Designing a minibinder for a DUF4440 protein

The target is a DUF4440 domain-containing protein from Pseudomonadota. Its site joins a strand and the loop beside it to a short helix and the loop that follows, offering a mixture of polar side chains and small nonpolar surfaces. No experiments lie behind this account: all structures and binding effects are computed predictions.

Target sequence: MSEVRTTQPETIHPTNIQCGDINQSTIIEEVRAAFNQYEQALMKNDLEALDRFFWADSRVIRFGANENLYGIEAIRAFRQARPTQGLARTLRETHITAFGQNFAIATTEFLRPGQPIGRQTQVWVCLAEGWRIVSAHVSALPSAMAEV

The starting binder is a helical protein of 93 residues: MTFEEKLQQFADLIEEIAAAVEQATDELFKQQLQYLLNEAEDVYNEIAAAYEAGEPISEEAAKFYIEIKRRFFEEMFEQLIEEYRARMRRRNQ

In silico complex, binder last:
Amino acid sequence: MSEVRTTQPETIHPTNIQCGDINQSTIIEEVRAAFNQYEQALMKNDLEALDRFFWADSRVIRFGANENLYGIEAIRAFRQARPTQGLARTLRETHITAFGQNFAIATTEFLRPGQPIGRQTQVWVCLAEGWRIVSAHVSALPSAMAEV
Amino acid sequence: MTFEEKLQQFADLIEEIAAAVEQATDELFKQQLQYLLNEAEDVYNEIAAAYEAGEPISEEAAKFYIEIKRRFFEEMFEQLIEEYRARMRRRNQ
Repeated sequence: MSEVRTTQPETIHPTNIQCGDINQSTIIEEVRAAFNQYEQALMKNDLEALDRFFWADSRVIRFGANENLYGIEAIRAFRQARPTQGLARTLRETHITAFGQNFAIATTEFLRPGQPIGRQTQVWVCLAEGWRIVSAHVSALPSAMAEV
Repeated sequence: MTFEEKLQQFADLIEEIAAAVEQATDELFKQQLQYLLNEAEDVYNEIAAAYEAGEPISEEAAKFYIEIKRRFFEEMFEQLIEEYRARMRRRNQ
């Protein structure tokens, strides 16, 4: 007979994610569809569609390679101001992981001619209005320095 | 403030970083500054090219875009300087 814990238990919630609730195929398909629709909107600079995929709240945050955007108003202003040339990109190593039916993380690498390899993480949540990005992070590998 | 004046503020920051690169004697600090300078110049040139091409954006949106980028590079520049100074203090102790 062994004591596992004697002082303080771990916080355990009645709705803990179970192993079978990770990467349910229908949820992965939903998130991939939203992810692909967002990517198509980006390629076309469809500002209305791009806005719909972001959580319309002051708490949403997008970190880009050269900017930090806090809240939906900053994200909207950035999208309206962003030059439209050079938005096209090729994705690779796109991975989606879902936990339960309303939370997912999408990560990808992206390539643009003449630029360092980019990486993007998006946190997706299924809200009342559908799947929305609630947090996004973009970074670049410093491979441009190696080419000098 | 006009778009051109905002763009000049960004150019002024780039000149400050460039001057810091020229003055730096610590190899690591100089390399970090050079990387930041290259990134800032690339962003500046992208904005200038979009403006010359007549991109259809409002003046207010364009000024906001420039300010977001300039502030990011200003904060990074300040951070590199502070990290360098902290390293030099530890080395002198």

The binder's third helix lies along the site. Its Tyr65 rests against target Phe78, Ala81, Arg82 and Pro83, while its Lys69, Phe72 and Phe73 gather around target Asn66. The loop before this helix reaches target Ala81 and Thr84. Each variant is built from and compared with the working design, the best so far. All swaps are in the binder.

What happens with phenylalanine in place of Val43, tryptophan in place of Glu55 and aspartate in place of Ala62? The variant underperforms badly in silico and cannot be placed reliably on the target. Glu55 had hydrogen-bonded to target Thr84, while Val43 and Ala62 only grazed target Asn66 and Ala81. Added bulk or charge may crowd these spots, but the three effects cannot be separated. The starting design stays.

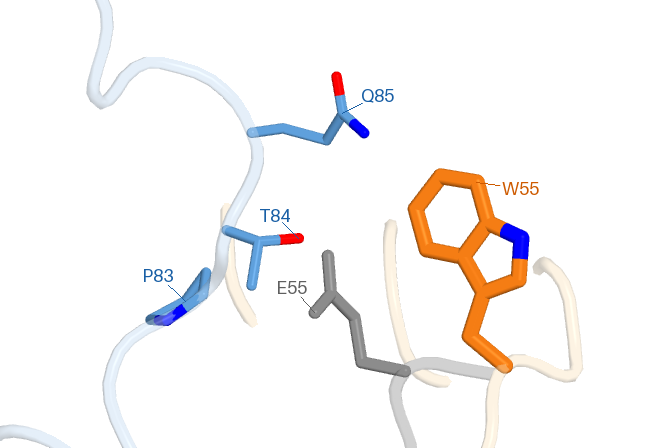
Tryptophan in place of Glu55, overlaid on the earlier pose near target Pro83, Thr84 and Gln85, with the old side chain gray, the new one orange and target residues blue. Only one of the repeated predictions is pictured each time, with dashes for its possible hydrogen bonds; the text counts only contacts that most of the models share.

How does the binder fare with glutamine in place of Glu39, arginine in place of Tyr65 and tyrosine in place of Lys69? These swaps are predicted to impair binding severely, leaving no dependable model of the complex. Glu39 was marginal, brushing target Asn66. Flexible, charged arginine is probably a poor substitute for the Tyr65 ring, however, and tyrosine cannot keep Lys69's salt bridge with target Glu67.

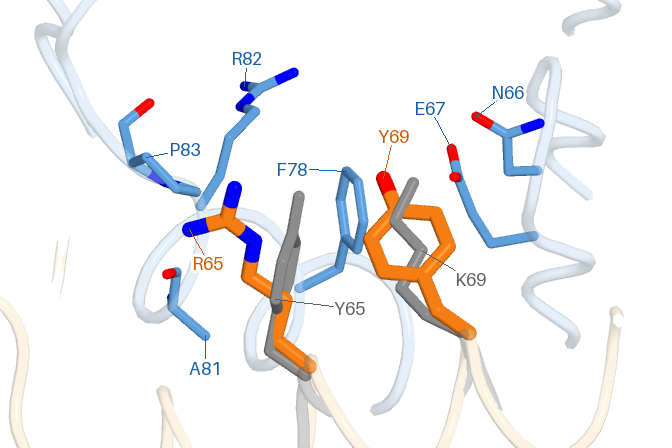
Arginine in place of Tyr65 and tyrosine in place of Lys69, overlaid on the earlier pose near target Asn66, Glu67, Phe78 and Pro83.

What about histidine in place of Phe64 and serine in place of Tyr65? The modelled interaction gets much weaker, and the binder's position becomes uncertain. Phe64, on the third helix, lay against target Ala77. Both replacements are smaller and more polar, and serine in particular seems too short to span target Phe78 and Pro83.

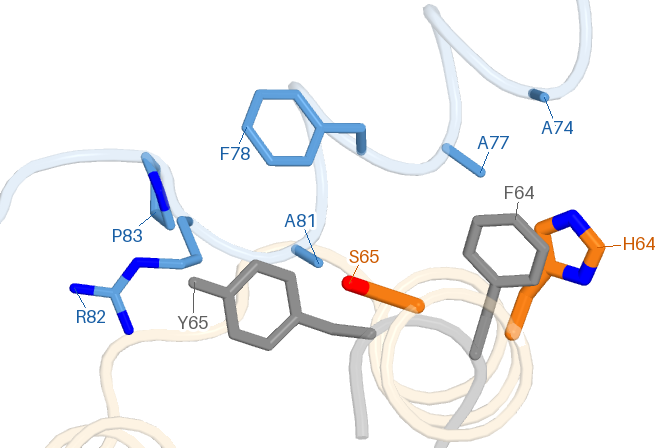
Serine in place of Tyr65 and histidine in place of Phe64, with target Ala77, Phe78, Ala81 and Pro83.

Suppose the replacements are hydrophobic: leucine in place of Phe64, phenylalanine in place of Tyr65 and isoleucine in place of Phe72? This is computed to be highly unfavorable, again without a trustworthy pose. Position 65 loses only its hydroxyl, but the rings that met target Ala77, Asn66 and Glu67 disappear too. Shape may matter as well as hydrophobicity, though the hydroxyl's own worth remains unknown.

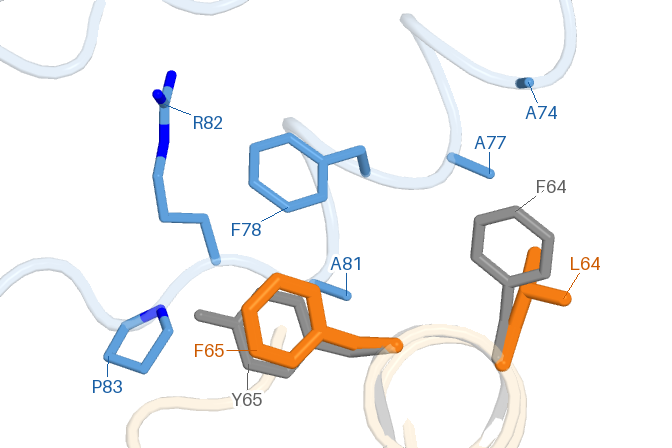
Phenylalanine in place of Tyr65 and leucine in place of Phe64, overlaid on the earlier pose near target Ala77, Phe78 and Pro83.

What follows from isoleucine in place of both Tyr35 and Tyr65, with glycine in place of Glu55? The combination is expected to hurt binding, and no placement is convincing. Tyr35, on the second helix, had touched target Pro142. Glycine gives up the side-chain bond to target Thr84, and branched isoleucine cannot reproduce Tyr65's flat face. The starting design remains the working design.

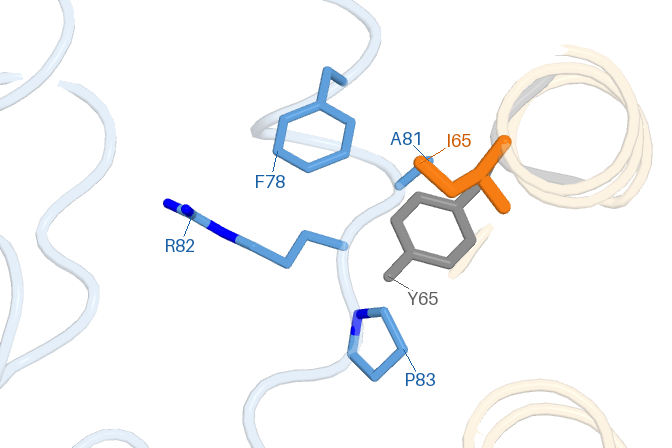
Isoleucine in place of Tyr65, with target Phe78, Ala81, Arg82 and Pro83.

How does the loop respond to aspartate in place of Glu55, tyrosine in place of Pro56 and lysine in place of Ile57? The variant outperforms the start by a wide margin in silico. Where Pro56 had no lasting contact, Tyr56 lies against target Pro83. Asp55 meets target Gln85 instead of making glutamate's bond to Thr84, and Lys57 trades isoleucine's contact with target Ala81 for a light touch on Leu47 and Gln80. Binder Phe64 gains target Ala81, while binder Ile68 loses Glu67. Aromatic rings pair well with proline, so Tyr56 is a plausible contributor, although it is not tested alone. All three swaps enter the working design.

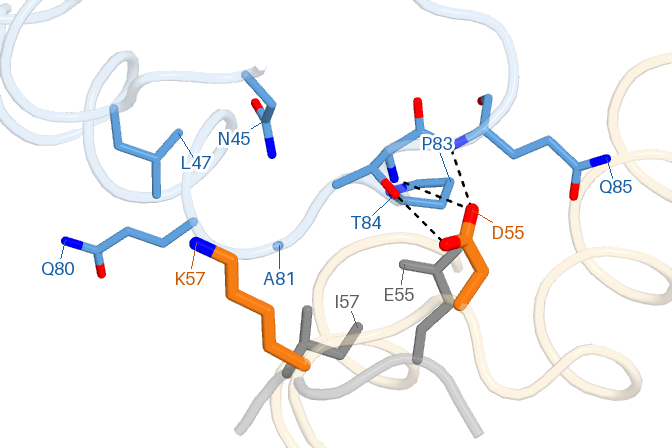
Aspartate in place of Glu55 and lysine in place of Ile57, with target Leu47, Gln80, Ala81, Thr84 and Gln85.

What comes of proline in place of Ala53 and asparagine in place of Asp55? The modelled interaction weakens. Asn55 keeps the contact with target Gln85 and adds hydrogen bonds to Thr84 and the Gln85 backbone, yet binder Ala50 loses target Pro83. Neither residue at 53 holds the target, but proline may distort the end of the second helix. Extra hydrogen bonds do not guarantee a better prediction, and the pair is dropped.

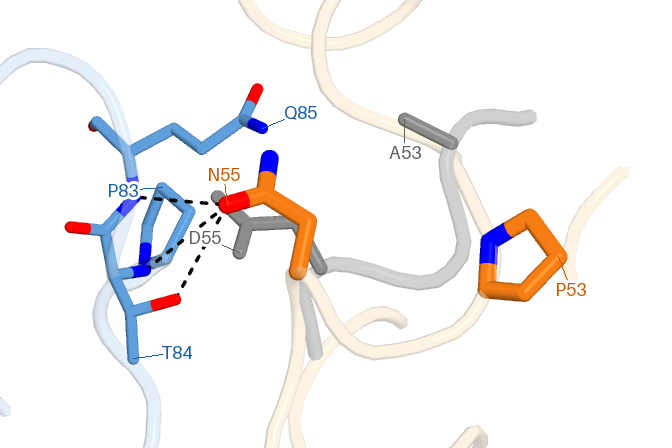
Asparagine in place of Asp55 and proline in place of Ala53, with target Pro83, Thr84 and Gln85.

And aspartate in place of Asn38, phenylalanine in place of Tyr56 and methionine in place of Phe72? This variant underperforms in silico. Position 38 stays clear of the target, and Phe56 touches target Arg82 as well as Pro83. Met72, on the third helix, keeps target Asn66 but exchanges Glu67 for Asn68. Binder Tyr35 and Ile68 regain their starting contacts. A flexible chain at 72 may fit less well than a ring, but the contacts give no clear explanation.

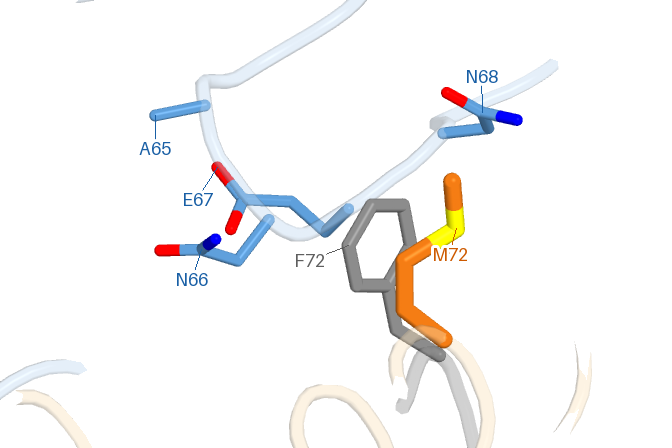
Methionine in place of Phe72, with target Ala65, Asn66, Glu67 and Asn68.

What is the effect of aspartate in place of Glu59 and tryptophan in place of Phe72? Together they are predicted to improve binding. Position 59, early in the third helix, has no stable target contact either way. Trp72 meets target Asn66 and Glu67 as phenylalanine did, and binder Tyr35 reaches target Pro142. The broader ring may cover the strand's edge well, though the contacts change too little to establish that. Both swaps are carried forward.

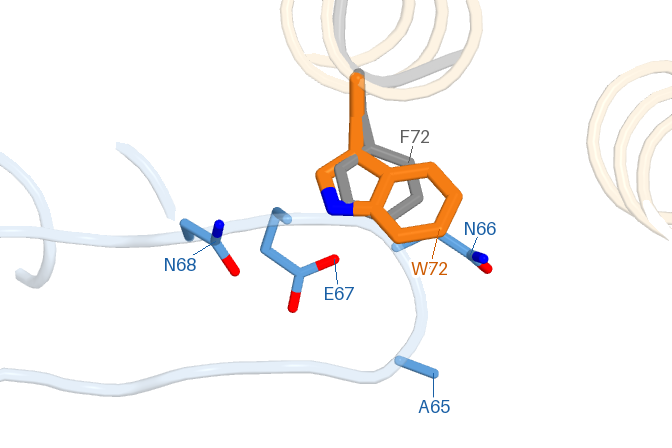
Tryptophan in place of Phe72, with target Ala65, Asn66, Glu67 and Asn68.

What if alanine goes in place of Phe64, and phenylalanine returns in place of Trp72? The modelled interaction gets stronger. Phe64 had covered target Ala77 and Ala81, whereas Ala64 only skims Ala81. Phe72 now reaches target Asn68 alongside Asn66 and Glu67, binder Val43 settles against Asn66, and Tyr35 leaves Pro142. Less bulk at 64 may let the helix seat differently. Since that ring is dispensable here, the earlier losses involving position 64 may owe more to the accompanying swaps. This becomes the working design.

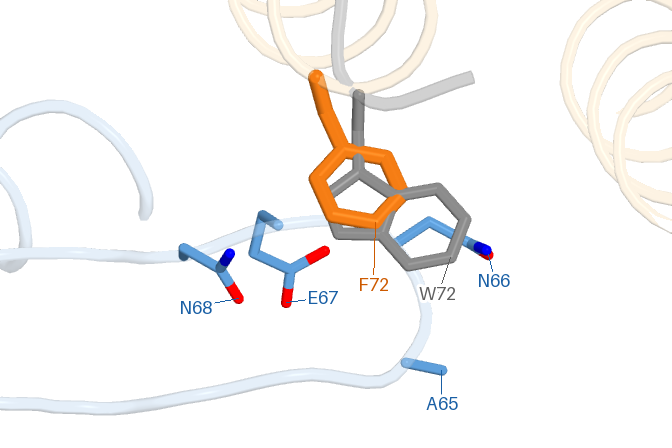
Phenylalanine in place of Trp72, with target Ala65, Asn66, Glu67 and Asn68.

How do phenylalanine in place of Asp55, leucine in place of Tyr56 and valine in place of Lys69 turn out? They are expected to hurt binding greatly, and the binder finds no reliable position. In the working design, Asp55 hydrogen-bonds to target Thr84 through backbone atoms, and Tyr56 covers target Arg82 and Pro83. Reshaping this loop while removing the salt bridge to target Glu67 probably disturbs both ends of the site.

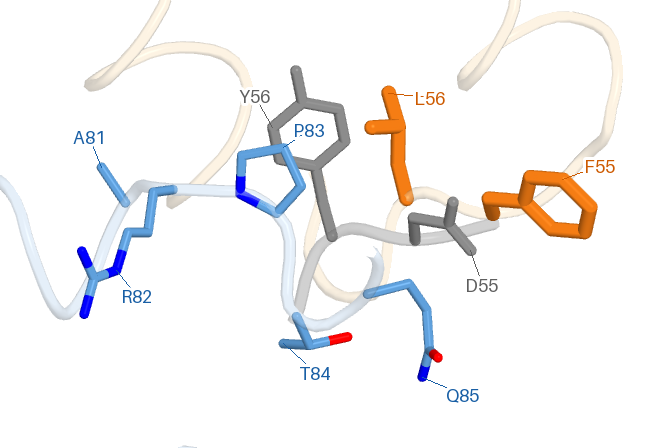
Phenylalanine in place of Asp55 and leucine in place of Tyr56, overlaid on the earlier pose near target Arg82, Pro83, Thr84 and Gln85.

What of glutamine in place of Ala61 and isoleucine in place of Tyr65? The pair is computed to be strongly unfavorable, with no credible bound arrangement. Ala61, on the third helix, sits against target Ala81, where glutamine may lack room. Isoleucine again removes the ring spanning target Phe78 and Pro83.

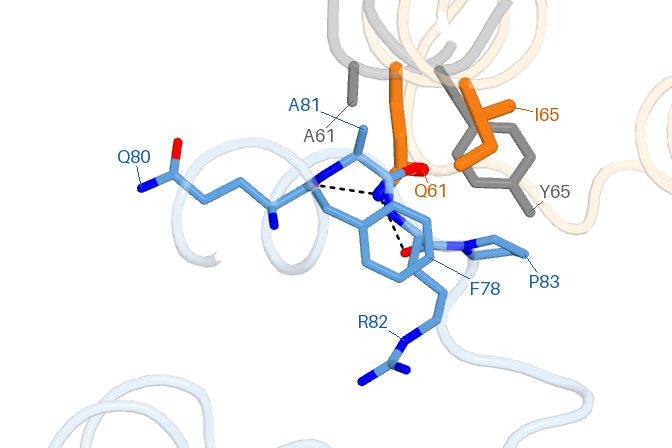
Isoleucine in place of Tyr65 and glutamine in place of Ala61, with target Phe78, Ala81, Arg82 and Pro83.

Where do histidine in place of Phe29 and glutamate in place of Asp59 lead? Predicted binding is essentially unchanged. Neither helical position maintains a target contact before or after, which suggests that Asp59 contributed little to the earlier gain. The working design stays as it is.

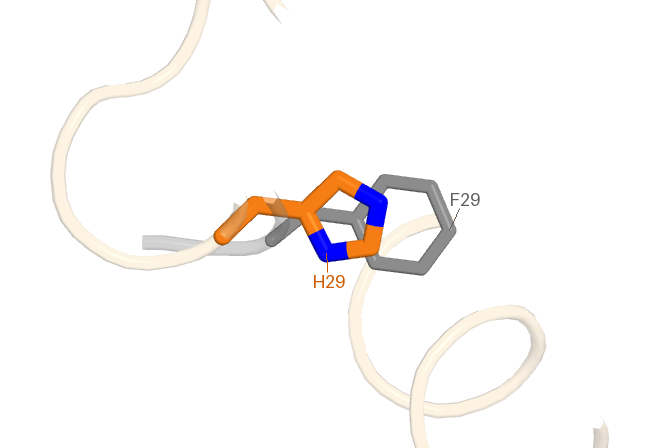
Histidine in place of Phe29, with no target residue near enough to be drawn.

What results from glycine in place of Asp55, glutamate in place of Phe72 and tyrosine in place of Phe73? The modelled interaction weakens sharply, and the pose is no longer dependable. Glycine may loosen the loop beside target Thr84. Glutamate replaces the ring over target Asn66, Glu67 and Asn68 with a charge that Glu67 could repel. The hydroxyl added at 73, next to Asn66, cannot be judged separately.

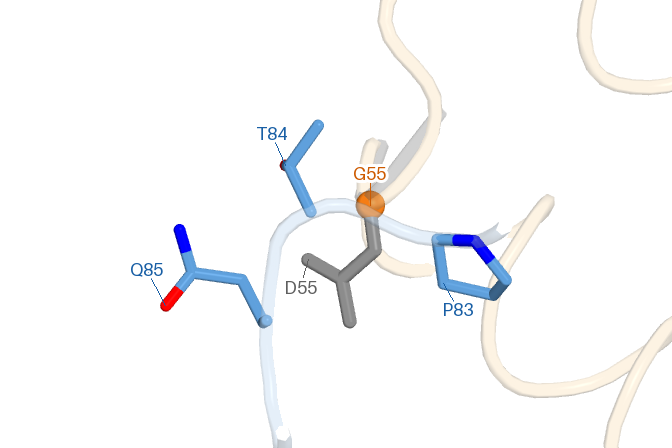
Glycine in place of Asp55, overlaid on the earlier pose near target Pro83, Thr84 and Gln85.

How about serine in place of Glu39, isoleucine in place of Val43 and tyrosine in place of Lys57? The variant performs about equally in silico and is not adopted. On the second helix, position 39 still grazes target Asn66 and position 43 still rests against it. Lys57 only brushed target Leu47, Gln80 and Thr84, whereas Tyr57 presses against Leu47 and Thr84 and hydrogen-bonds to target Asn45. Why this brings no net gain is unclear from the contacts.

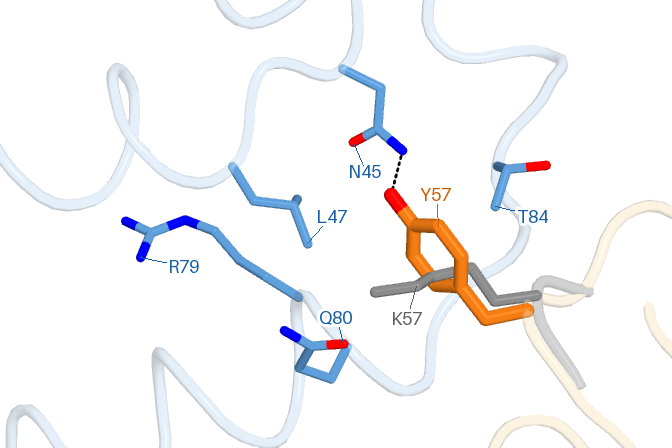
Tyrosine in place of Lys57, with target Asn45, Leu47, Gln80 and Thr84.

What happens with glutamate in place of Lys57 and glycine in place of Ala61? The swaps are predicted to impair binding. Glu57 settles against target Thr84, but Gly61 retains only a faint contact with target Ala81. Losing alanine's methyl group could leave a gap and loosen the helix, although the charge reversal at 57 may also count. Neither swap is kept.

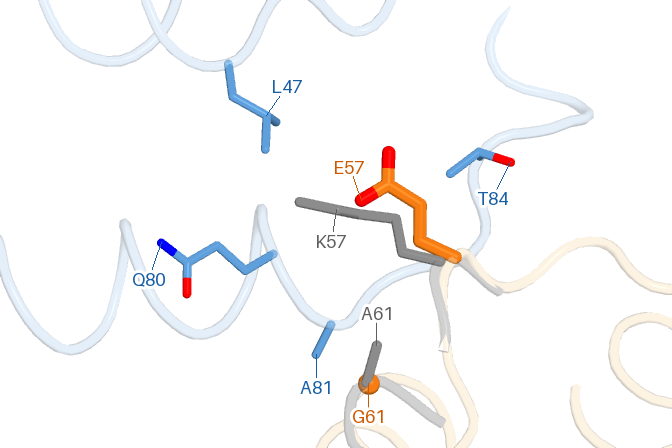
Glutamate in place of Lys57 and glycine in place of Ala61, with target Leu47, Gln80, Ala81 and Thr84.

The best design overall therefore differs from the start by Asp55, Tyr56, Lys57, Asp59 and Ala64. It far outperforms the start in silico, and its interface is predicted with confidence.

Final sequence: MTFEEKLQQFADLIEEIAAAVEQATDELFKQQLQYLLNEAEDVYNEIAAAYEAGDYKSDEAAKAYIEIKRRFFEEMFEQLIEEYRARMRRRNQ

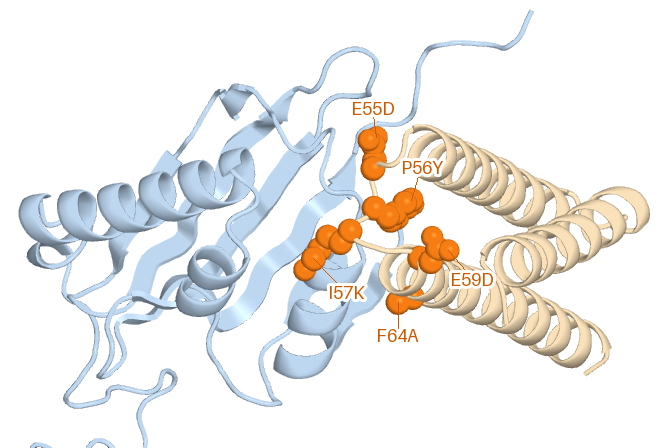
The whole final complex, with the target pale blue, the binder pale orange and side chains that differ from the start as orange spheres.

For this target, the predictions favor tyrosine at binder position 65, against target Phe78, Ala81, Arg82 and Pro83. Every variant replacing it fares worse, though always alongside other swaps. Around it they favor small alanines at 61 and 64, with Ala50 against target Pro83 and Ile68 against Phe78. In the loop, they favor aspartate at 55 beside target Thr84 and Gln85, and tyrosine at 56 over Pro83. At the strand, they favor Lys69 paired with target Glu67, phenylalanine or tryptophan at 72, and Phe73 and a branched hydrophobic residue at 43 against Asn66.

Positions 29, 39 and 59 appear tolerant, and 57 accepts lysine or tyrosine. The predictions argue against combinations that remove the salt bridge at 69, put a nonaromatic residue at 72, place glycine or a bulky ring at 55, introduce proline at 53, or replace Ala61 with glycine or glutamine.